Redesigning an antibody against a blue copper protein

Our target was a bacterial blue (type 1) copper domain-containing protein: MTVRAGTTVTWTNHDEEPHTVAASDGSFHSPGMGTGATFSHLFPATGTFDYVCSIHPMMHGTVVVTS

We started from this antibody Fv, numbered sequentially along each chain: VH: EVQLVQSGPEVKKPGASIKVSCRASGYTFTKHGITWVRQAPGQGLEWMGWINIFFRITNSAQKFQGRVTMTTDTSTSTAYMEVRSLRSDDTAVYYCAREYWGSGSEDNREYWGQGTLVTVSS VL: DIVMTQSPLSLPVTLGQPASISCRSSRGLKKFFENIGLNWFQQRPGQSPRRLIHNVSNRASGVPDRFSGSGSRTDFTLKISRVEAEDVGVYYCMQSRYKPPTFGQGTKVEIK

In silico complex, binder last:
């Protein structure tokens, strides 16, 4: 996904299984997220931020932050 | 250039263990996960497990839990998969693969090792 | 485990003609993390597998545009618009949305 700098991104777990949202560079890490849980992170600076579910293999995404 | 070089073929007896190595080069080893897949002769692909090296988390298919251990040595950029209590139906080519996606990586390609034939026979 | 069922299992094709491979999952693959987790792989004779497609329709780097993927939920399709001799091999779908990731049984593509 692509957002402008200063955007808050929110993830919501709609699955029965728990998830996390963890930046691959370590800059943010959600707690465990049960069904219906949300996690938000403000992206103040431009860049490319890869993230994973630290519990589930091969589950990942990217936030591209532009000015 | 990215390469994954696996250990050579092995012949084992039932009940033995095998440890397959997968030496990675050409990228930052901790930025990408490693997947292990096997293929019995004349058969399809079977996912075995995966390791996230940065977070040090492993996951394996339920059928292999208790018999499979995946580890890494970051000083040599090598991933290992050990299969214990080998049976004849474990005869397969075992592949390692670097995930196409990685932390901060501009390289979005998936790379596979050449495969390691493990033959289990009495 | 989620069962991925491919059809057909054997696909003889004529050079230059289109080919289509179906893949059905036993559970709907719901989008999460911007990803549905449906993938396609090619294995040429005597070679290691090669990723063709990730996330239903995204071609991997270096994959020709004659390969395309589509589908949603339980029904997915790989298409080759014009089969070339180098396309001979076995094609696998794989879901990575739910643990554990699972492959379909494979579709053997041959030139007839």
């Amino acid at each position: 996904m692509t957002v402008r700098a200063g955007t808050t991104v929110t993830w919501t777990n709609h699955d029965e299984e728990p998830h996390t949202v963890a930046a691959s560079d370590g800059s943010f890490h959600s707690p465990g997220m049960g069904t219906g849980a949300t996690f938000s992170h403000l992206f103040p600076a431009t860049g490319t931020f890869d993230y994973v579910c630290s519990i589930h293999p091969m589950m990942h995404g990217t936030v591209v932050v532009t000015s | 250039e990215v390469q994954l070089v696996q250990s050579g073929p092995e012949v084992k007896k039932p009940g033995a263990s095998i440890k397959v190595s997968c030496r990675a080069s050409g990228y930052t080893f901790t930025k990408h996960g490693i997947t292990w897949v096997r293929q019995a002769p004349g058969q399809g692909l079977e996912w075995m497990g995966w390791i996230n090296i940065f977070f040090r988390i492993t996951n394996s298919a339920q059928k292999f839990q208790g018999r499979v251990t995946m580890t890494t040595d970051t000083s040599t950029s090598t991933a290992y998969m050990e299969v214990r209590s080998l049976r004849s139906d474990d005869t397969a080519v075992y592949y390692c693969a670097r995930e196409y996606w990685g932390s901060g990586s501009e390289d979005n390609r998936e790379y596979w090792g050449q495969g390691t034939l493990v033959t289990v026979s009495s | 485990d989620i069962v991925m069922t491919q059809s057909p299992l054997s696909l003889p094709v004529t050079l230059g003609q289109p080919a289509s491979i179906s893949c059905r999952s036993s559970r709907g693959l719901k989008k999460f993390f911007e990803n549905i987790g449906l993938n396609w792989f090619q294995q040429r004779p005597g070679q290691s597998p090669r990723r063709l497609i990730h996330n239903v329709s995204n071609r991997a780097s270096g994959v020709p545009d004659r390969f395309s993927g589509s589908g949603s939920r339980t029904d997915f399709t790989l298409k080759i618009s014009r089969v070339e001799a180098e396309d001979v091999g076995v094609y696998y779908c794989m879901q990575s949305r739910y643990k554990p990731p699972t492959f379909g049984q494979g579709t053997k593509v041959e030139i007839k």

All the structures and binding effects that follow were computed, and none was measured.

Round 1. We began with heavy S103->G/S105->N in CDR-H3. S103 lay against target S24 and hydrogen-bonded to its backbone, while S105 had no lasting contact. For this variant, the predicted affinity declined, so the starting design remained the parent. No reliable binding geometry emerged. Glycine may have cost the loop a foothold on target S24, but we could not separate the two replacements.

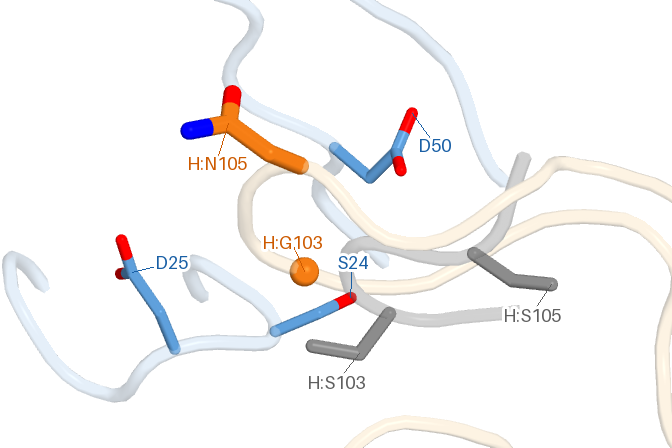
Heavy S103->G/S105->N near target S24, D25 and D50, with old side chains gray, new ones orange and target residues blue. In every panel, a dashed line is a polar contact in that particular model; the text follows the consensus of the predictions, so the two can differ.

Round 2. Next came heavy I57->Y/N59->M in CDR-H2, where I57 touched target S54 and N59 only grazed target I55 and P57. The model reported improved binding, and this became the parent. Heavy Y57 now rested on target I55, and heavy M59 on target H56 and P57. Heavy N52 also gained a hydrogen bond to the target S54 backbone, although heavy Y100 lost its bond to target H60. Together, the larger side chains probably covered this fairly hydrophobic loop better.

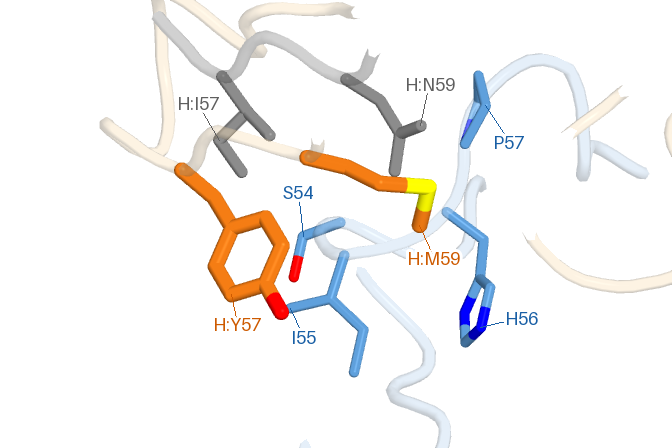
Heavy I57->Y/N59->M beside target S54, I55, H56 and P57.

Round 3. Here we had heavy E99->S/light R97->I. Heavy E99, in CDR-H3, touched target P57 and M58 and hydrogen-bonded to the M58 backbone. Light R97, in CDR-L3, formed a salt bridge with target D15. In the predictions, the pair appeared to impair binding severely, and we dropped it. The complex could not be placed with confidence. Serine is much shorter than glutamate and isoleucine has no charge, so either polar anchor may have been missed.

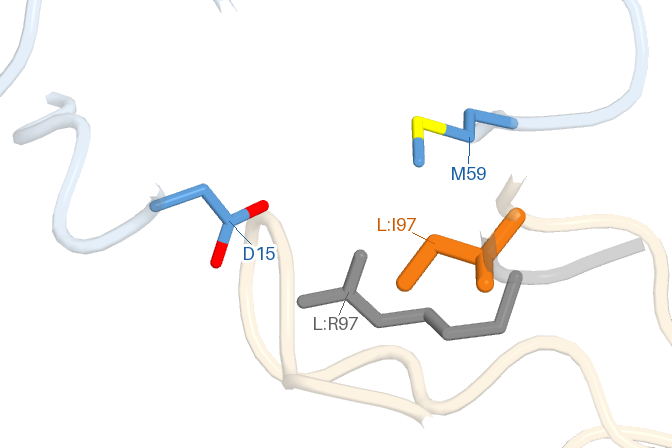
Light R97->I with target D15 and M59.

Round 4. Light R27->I, in CDR-L1, replaced an arginine that was salt-bridged to target E16. What we got was a predicted improvement in binding, and a new parent. The isoleucine made no persistent contact. Elsewhere, heavy Y100 recovered its hydrogen bond to target H60, and heavy S103 traded a bond to target D50 for contact with target S24. The salt bridge was evidently dispensable, though the local contacts did not explain the gain.

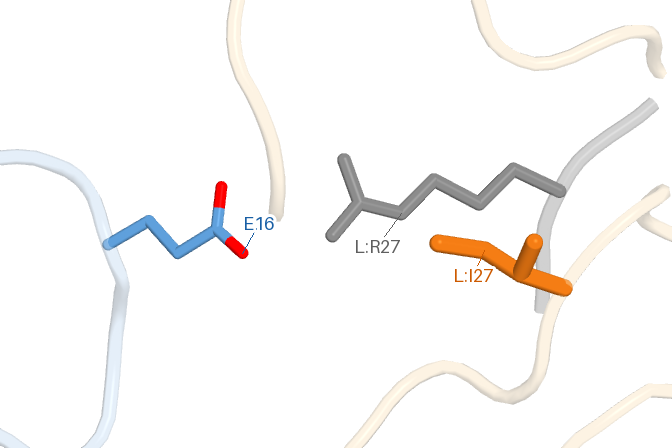
Light R27->I and target E16.

Round 5. In CDR-L3 we tried light M94->F/Y98->F. M94 leaned on target M58, and Y98 just brushed target D15. The computed verdict was a loss, so the parent stayed. Neither phenylalanine held a contact, and heavy Y100 came away from target H60. Perhaps flexible methionine fitted against target M58 where a rigid ring could not, but the missing hydroxyl at light 98 may also have mattered.

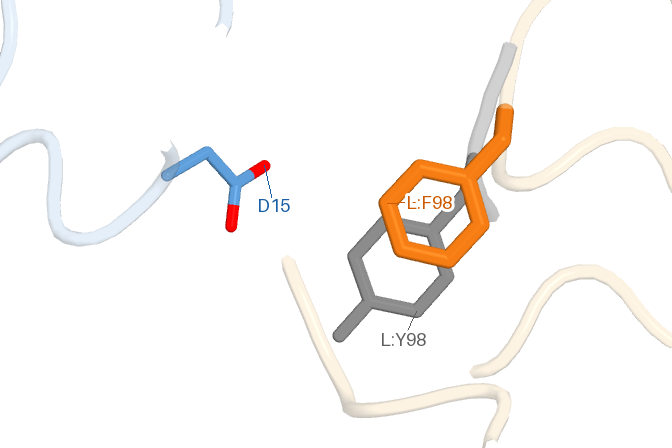
Light Y98->F near target D15.

Round 6. Light R97->K/Y98->F again changed the tyrosine at the edge of target D15, now along with the arginine paired to that aspartate. For this variant, the predicted affinity fell steeply, and we set it aside. Yet light K97 kept the salt bridge and reached target M59 and H56, while light F98 touched target E17. Light M94 lost target M58, and heavy Y100 lost its bond to target H60. Keeping the charge was apparently not enough, though neither replacement could be blamed alone.

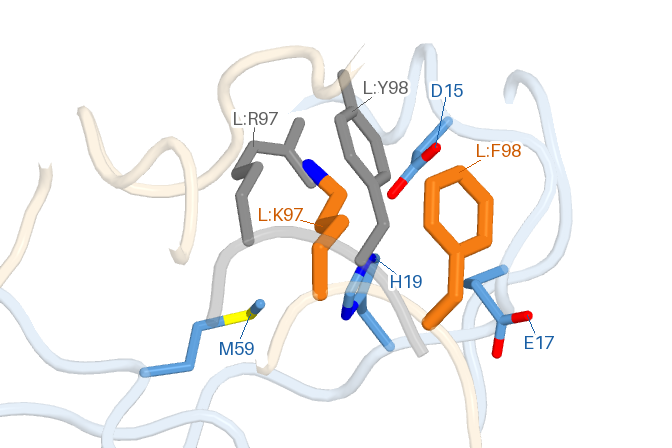
Light R97->K/Y98->F among target D15, E17, H19 and M59.

Round 7. We turned to heavy Y57->T/light S96->T, whose original residues sat against target I55 and M58, respectively. The model returned badly impaired binding, leaving the parent unchanged. Light T96 still touched target M58. Heavy T57 gave up target I55 and hydrogen-bonded to the target S54 backbone, while heavy N52 lost its own bond there. Exchanging one hydrogen bond for another probably did little to repay the lost aromatic surface, although light T96 may have contributed.

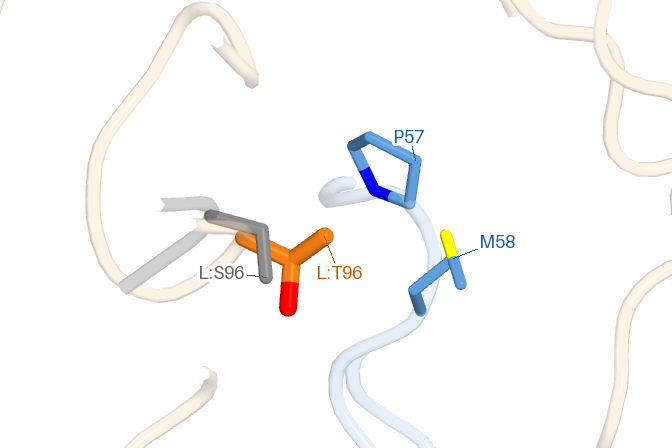
Light S96->T beside target P57 and M58.

Round 8. Light F33->L changed a CDR-L1 ring nestled among target W11, V21, Y51, V52, C53, M59 and H60. By prediction, it appeared to weaken binding greatly, and it was discarded. Leucine still reached target W11, Y51, C53 and M59, but no longer V21, V52 or H60. This single replacement suggested that hydrophobicity alone was insufficient: the pocket seemed to need the size and flat shape of the ring.

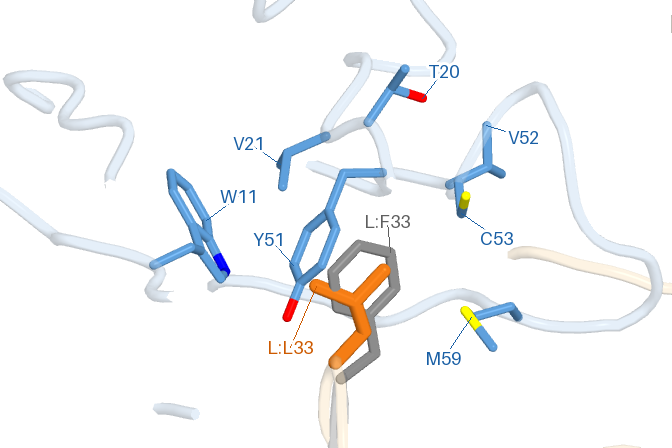
Light F33->L amid target W11, T20, V21, Y51, V52, C53 and M59.

Round 9. Then came heavy Y57->K/light P101->H. The tyrosine covered target I55, and the proline, in CDR-L3, met target P57. The result was a sharp decline in predicted binding, so we kept the parent. The model found no convincing arrangement of the complex. Both replacements brought more polar groups to a nonpolar ridge, a plausible mismatch in either place.

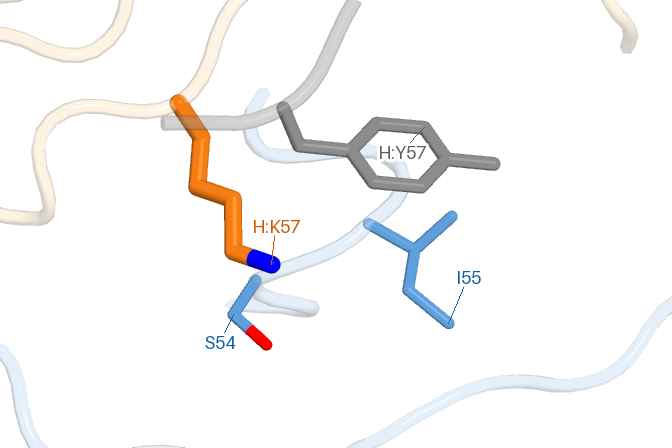
Heavy Y57->K near target S54 and I55.

Round 10. Heavy Y57->R/M59->N changed the CDR-H2 residues lying across target I55, H56 and P57. The predicted effect was a large loss, and the pair went no further. Again the binding geometry was uncertain. Heavy 59 had returned to asparagine and heavy 57 carried a charge, which fitted the idea that this loop preferred nonpolar cover.

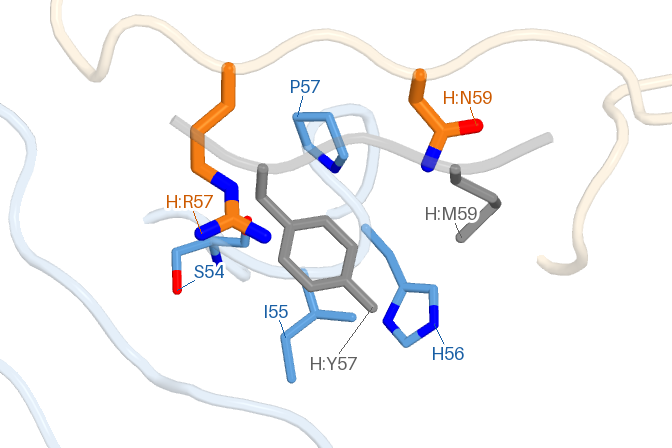
Heavy Y57->R/M59->N beside target S54, I55, H56 and P57.

Round 11. With heavy F55->Y/light F33->N, we changed a CDR-H2 ring touching target A22, H29 and S54, and the ring in the pocket by target W11 and Y51. For this variant, the computed affinity dropped drastically, and the parent stood. Heavy Y55 retained its neighbors and added a hydrogen bond to the target A23 backbone, but light N33 made no stable contact, and the antibody shifted on the target. Given the leucine result, the vacated pocket was the likelier cause.

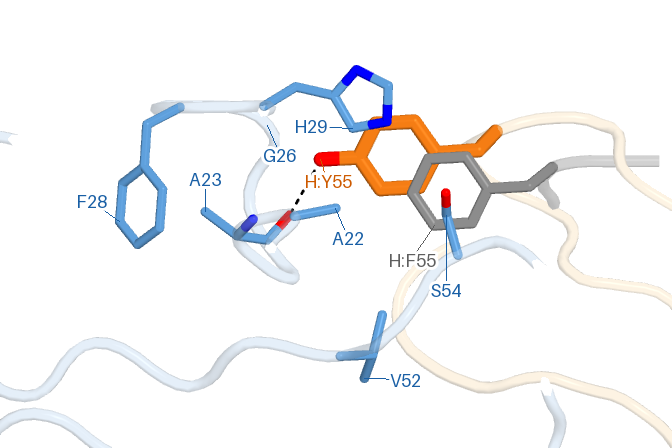
Heavy F55->Y with target A22, A23, G26, F28, H29, V52 and S54.

Round 12. Heavy Y100->R replaced a CDR-H3 tyrosine that contacted target M58 and H60 and hydrogen-bonded to the latter. The model indicated weaker binding, so we did not keep it. Arginine only skimmed target H60. A flexible, charged chain was probably a poor substitute for a ring that offered both a broad face and a hydroxyl.

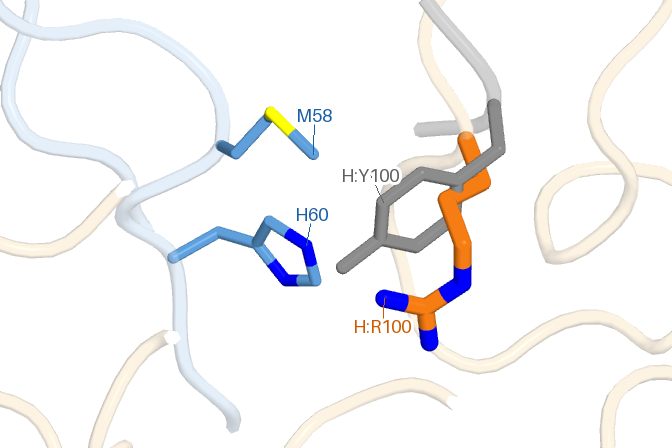
Heavy Y100->R near target M58 and H60.

Round 13. We next tried heavy S103->Y/light E34->D. The serine touched target S24, while the glutamate, in CDR-L1, lay against target M1 and hydrogen-bonded to its backbone. In the model, the pair appeared to improve binding, and it became the parent. Heavy Y103 spread over target A22, A23 and S24 and hydrogen-bonded to the A23 backbone, while light D34 kept the bond to target M1. The tyrosine's wider coverage was an appealing explanation, but it was never tested alone.

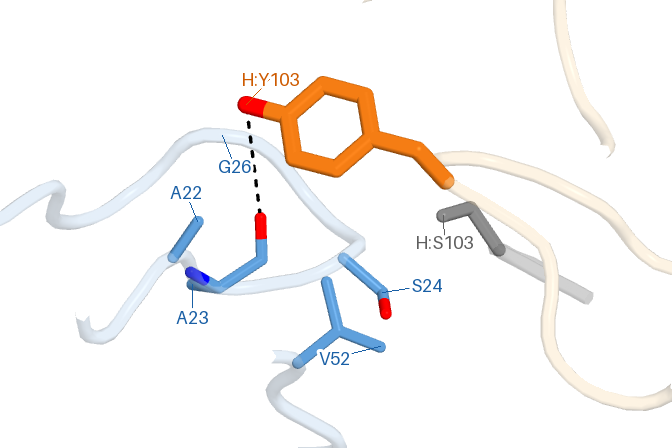
Heavy S103->Y with target A22, A23, S24, G26 and V52.

Round 14. For heavy G102->M/light Y98->N, the glycine's backbone had been hydrogen-bonded to target S24, and the tyrosine had faint contact with target D15 and H56. What came back was a major decline in predicted binding, and the parent remained. Heavy M102 scarcely reached target S24, light N98 had no regular partner, and light S96 and R97 lost backbone bonds to target H56. Either loop may have lost a favorable shape, since glycine permits unusual turns and light Y98 could have supported its neighbors.

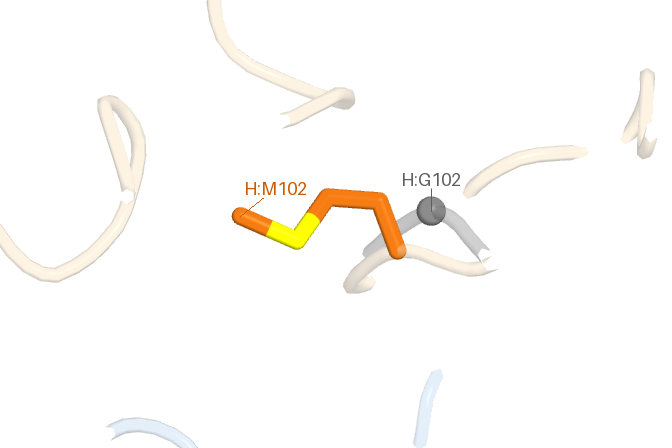
Heavy G102->M, with no target residue close enough to be drawn.

Round 15. Light D34->W replaced the aspartate bonded to the target M1 backbone. The computed call was a large loss, and we rejected it. Tryptophan lost that bond and only brushed target Y51, while neighboring light F33 lost target V52, C53 and M59. The bulky ring seemed to have unseated the phenylalanine from its pocket.

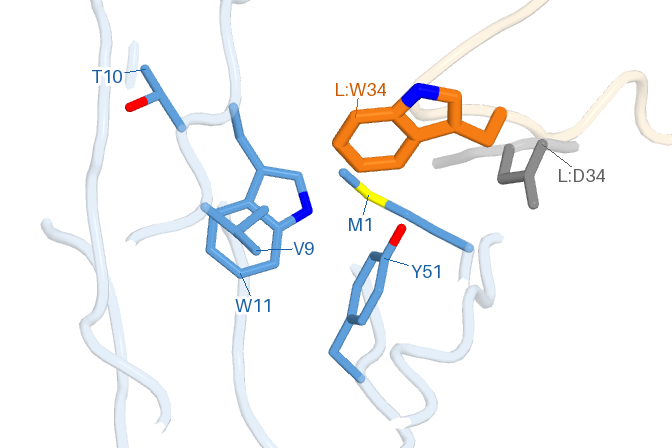
Light D34->W near target M1, V9, T10, W11 and Y51.

The best design came from round 13 and carried heavy I57->Y/N59->M/S103->Y and light R27->I/E34->D. It was predicted to bind far better than the start, with moderate confidence in its interface.

Its sequence was: VH: EVQLVQSGPEVKKPGASIKVSCRASGYTFTKHGITWVRQAPGQGLEWMGWINIFFRYTMSAQKFQGRVTMTTDTSTSTAYMEVRSLRSDDTAVYYCAREYWGYGSEDNREYWGQGTLVTVSS VL: DIVMTQSPLSLPVTLGQPASISCRSSIGLKKFFDNIGLNWFQQRPGQSPRRLIHNVSNRASGVPDRFSGSGSRTDFTLKISRVEAEDVGVYYCMQSRYKPPTFGQGTKVEIK

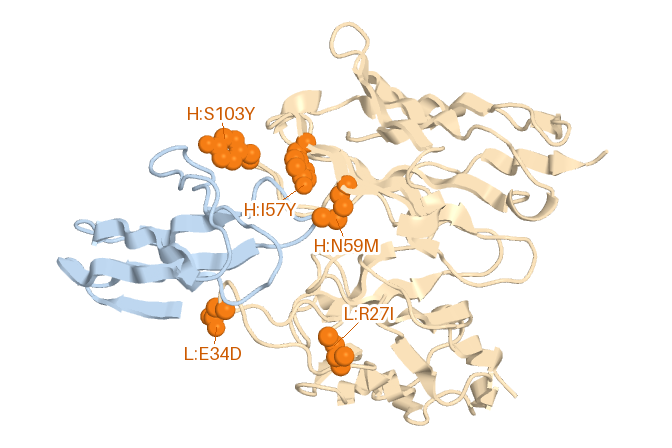
The final complex, with the target pale blue, the antibody pale orange and side chains that differ from the start shown as orange spheres.

So what did this target want? The predictions favored phenylalanine at light 33, filling the pocket around target W11, Y51 and M59, with a small acidic neighbor at light 34 bonded to target M1. They favored aromatic and nonpolar cover for the target I55 to M58 loop, from heavy W50, Y57 and M59 and light M94 and P101. Along target A22 to S24, they favored tyrosine at heavy 103 beside glycine at heavy 102. The preferred designs also retained heavy E99 at the target M58 backbone, light R97 at target D15, and tyrosines at heavy 100 and light 98, though much of this evidence came from paired replacements.

The predictions argued against shrinking light 33, putting bulk at light 34, or placing positive charge at heavy 57 or 100. Nor did they reward every polar contact, since the salt bridge to target E16 could be given up with a predicted gain.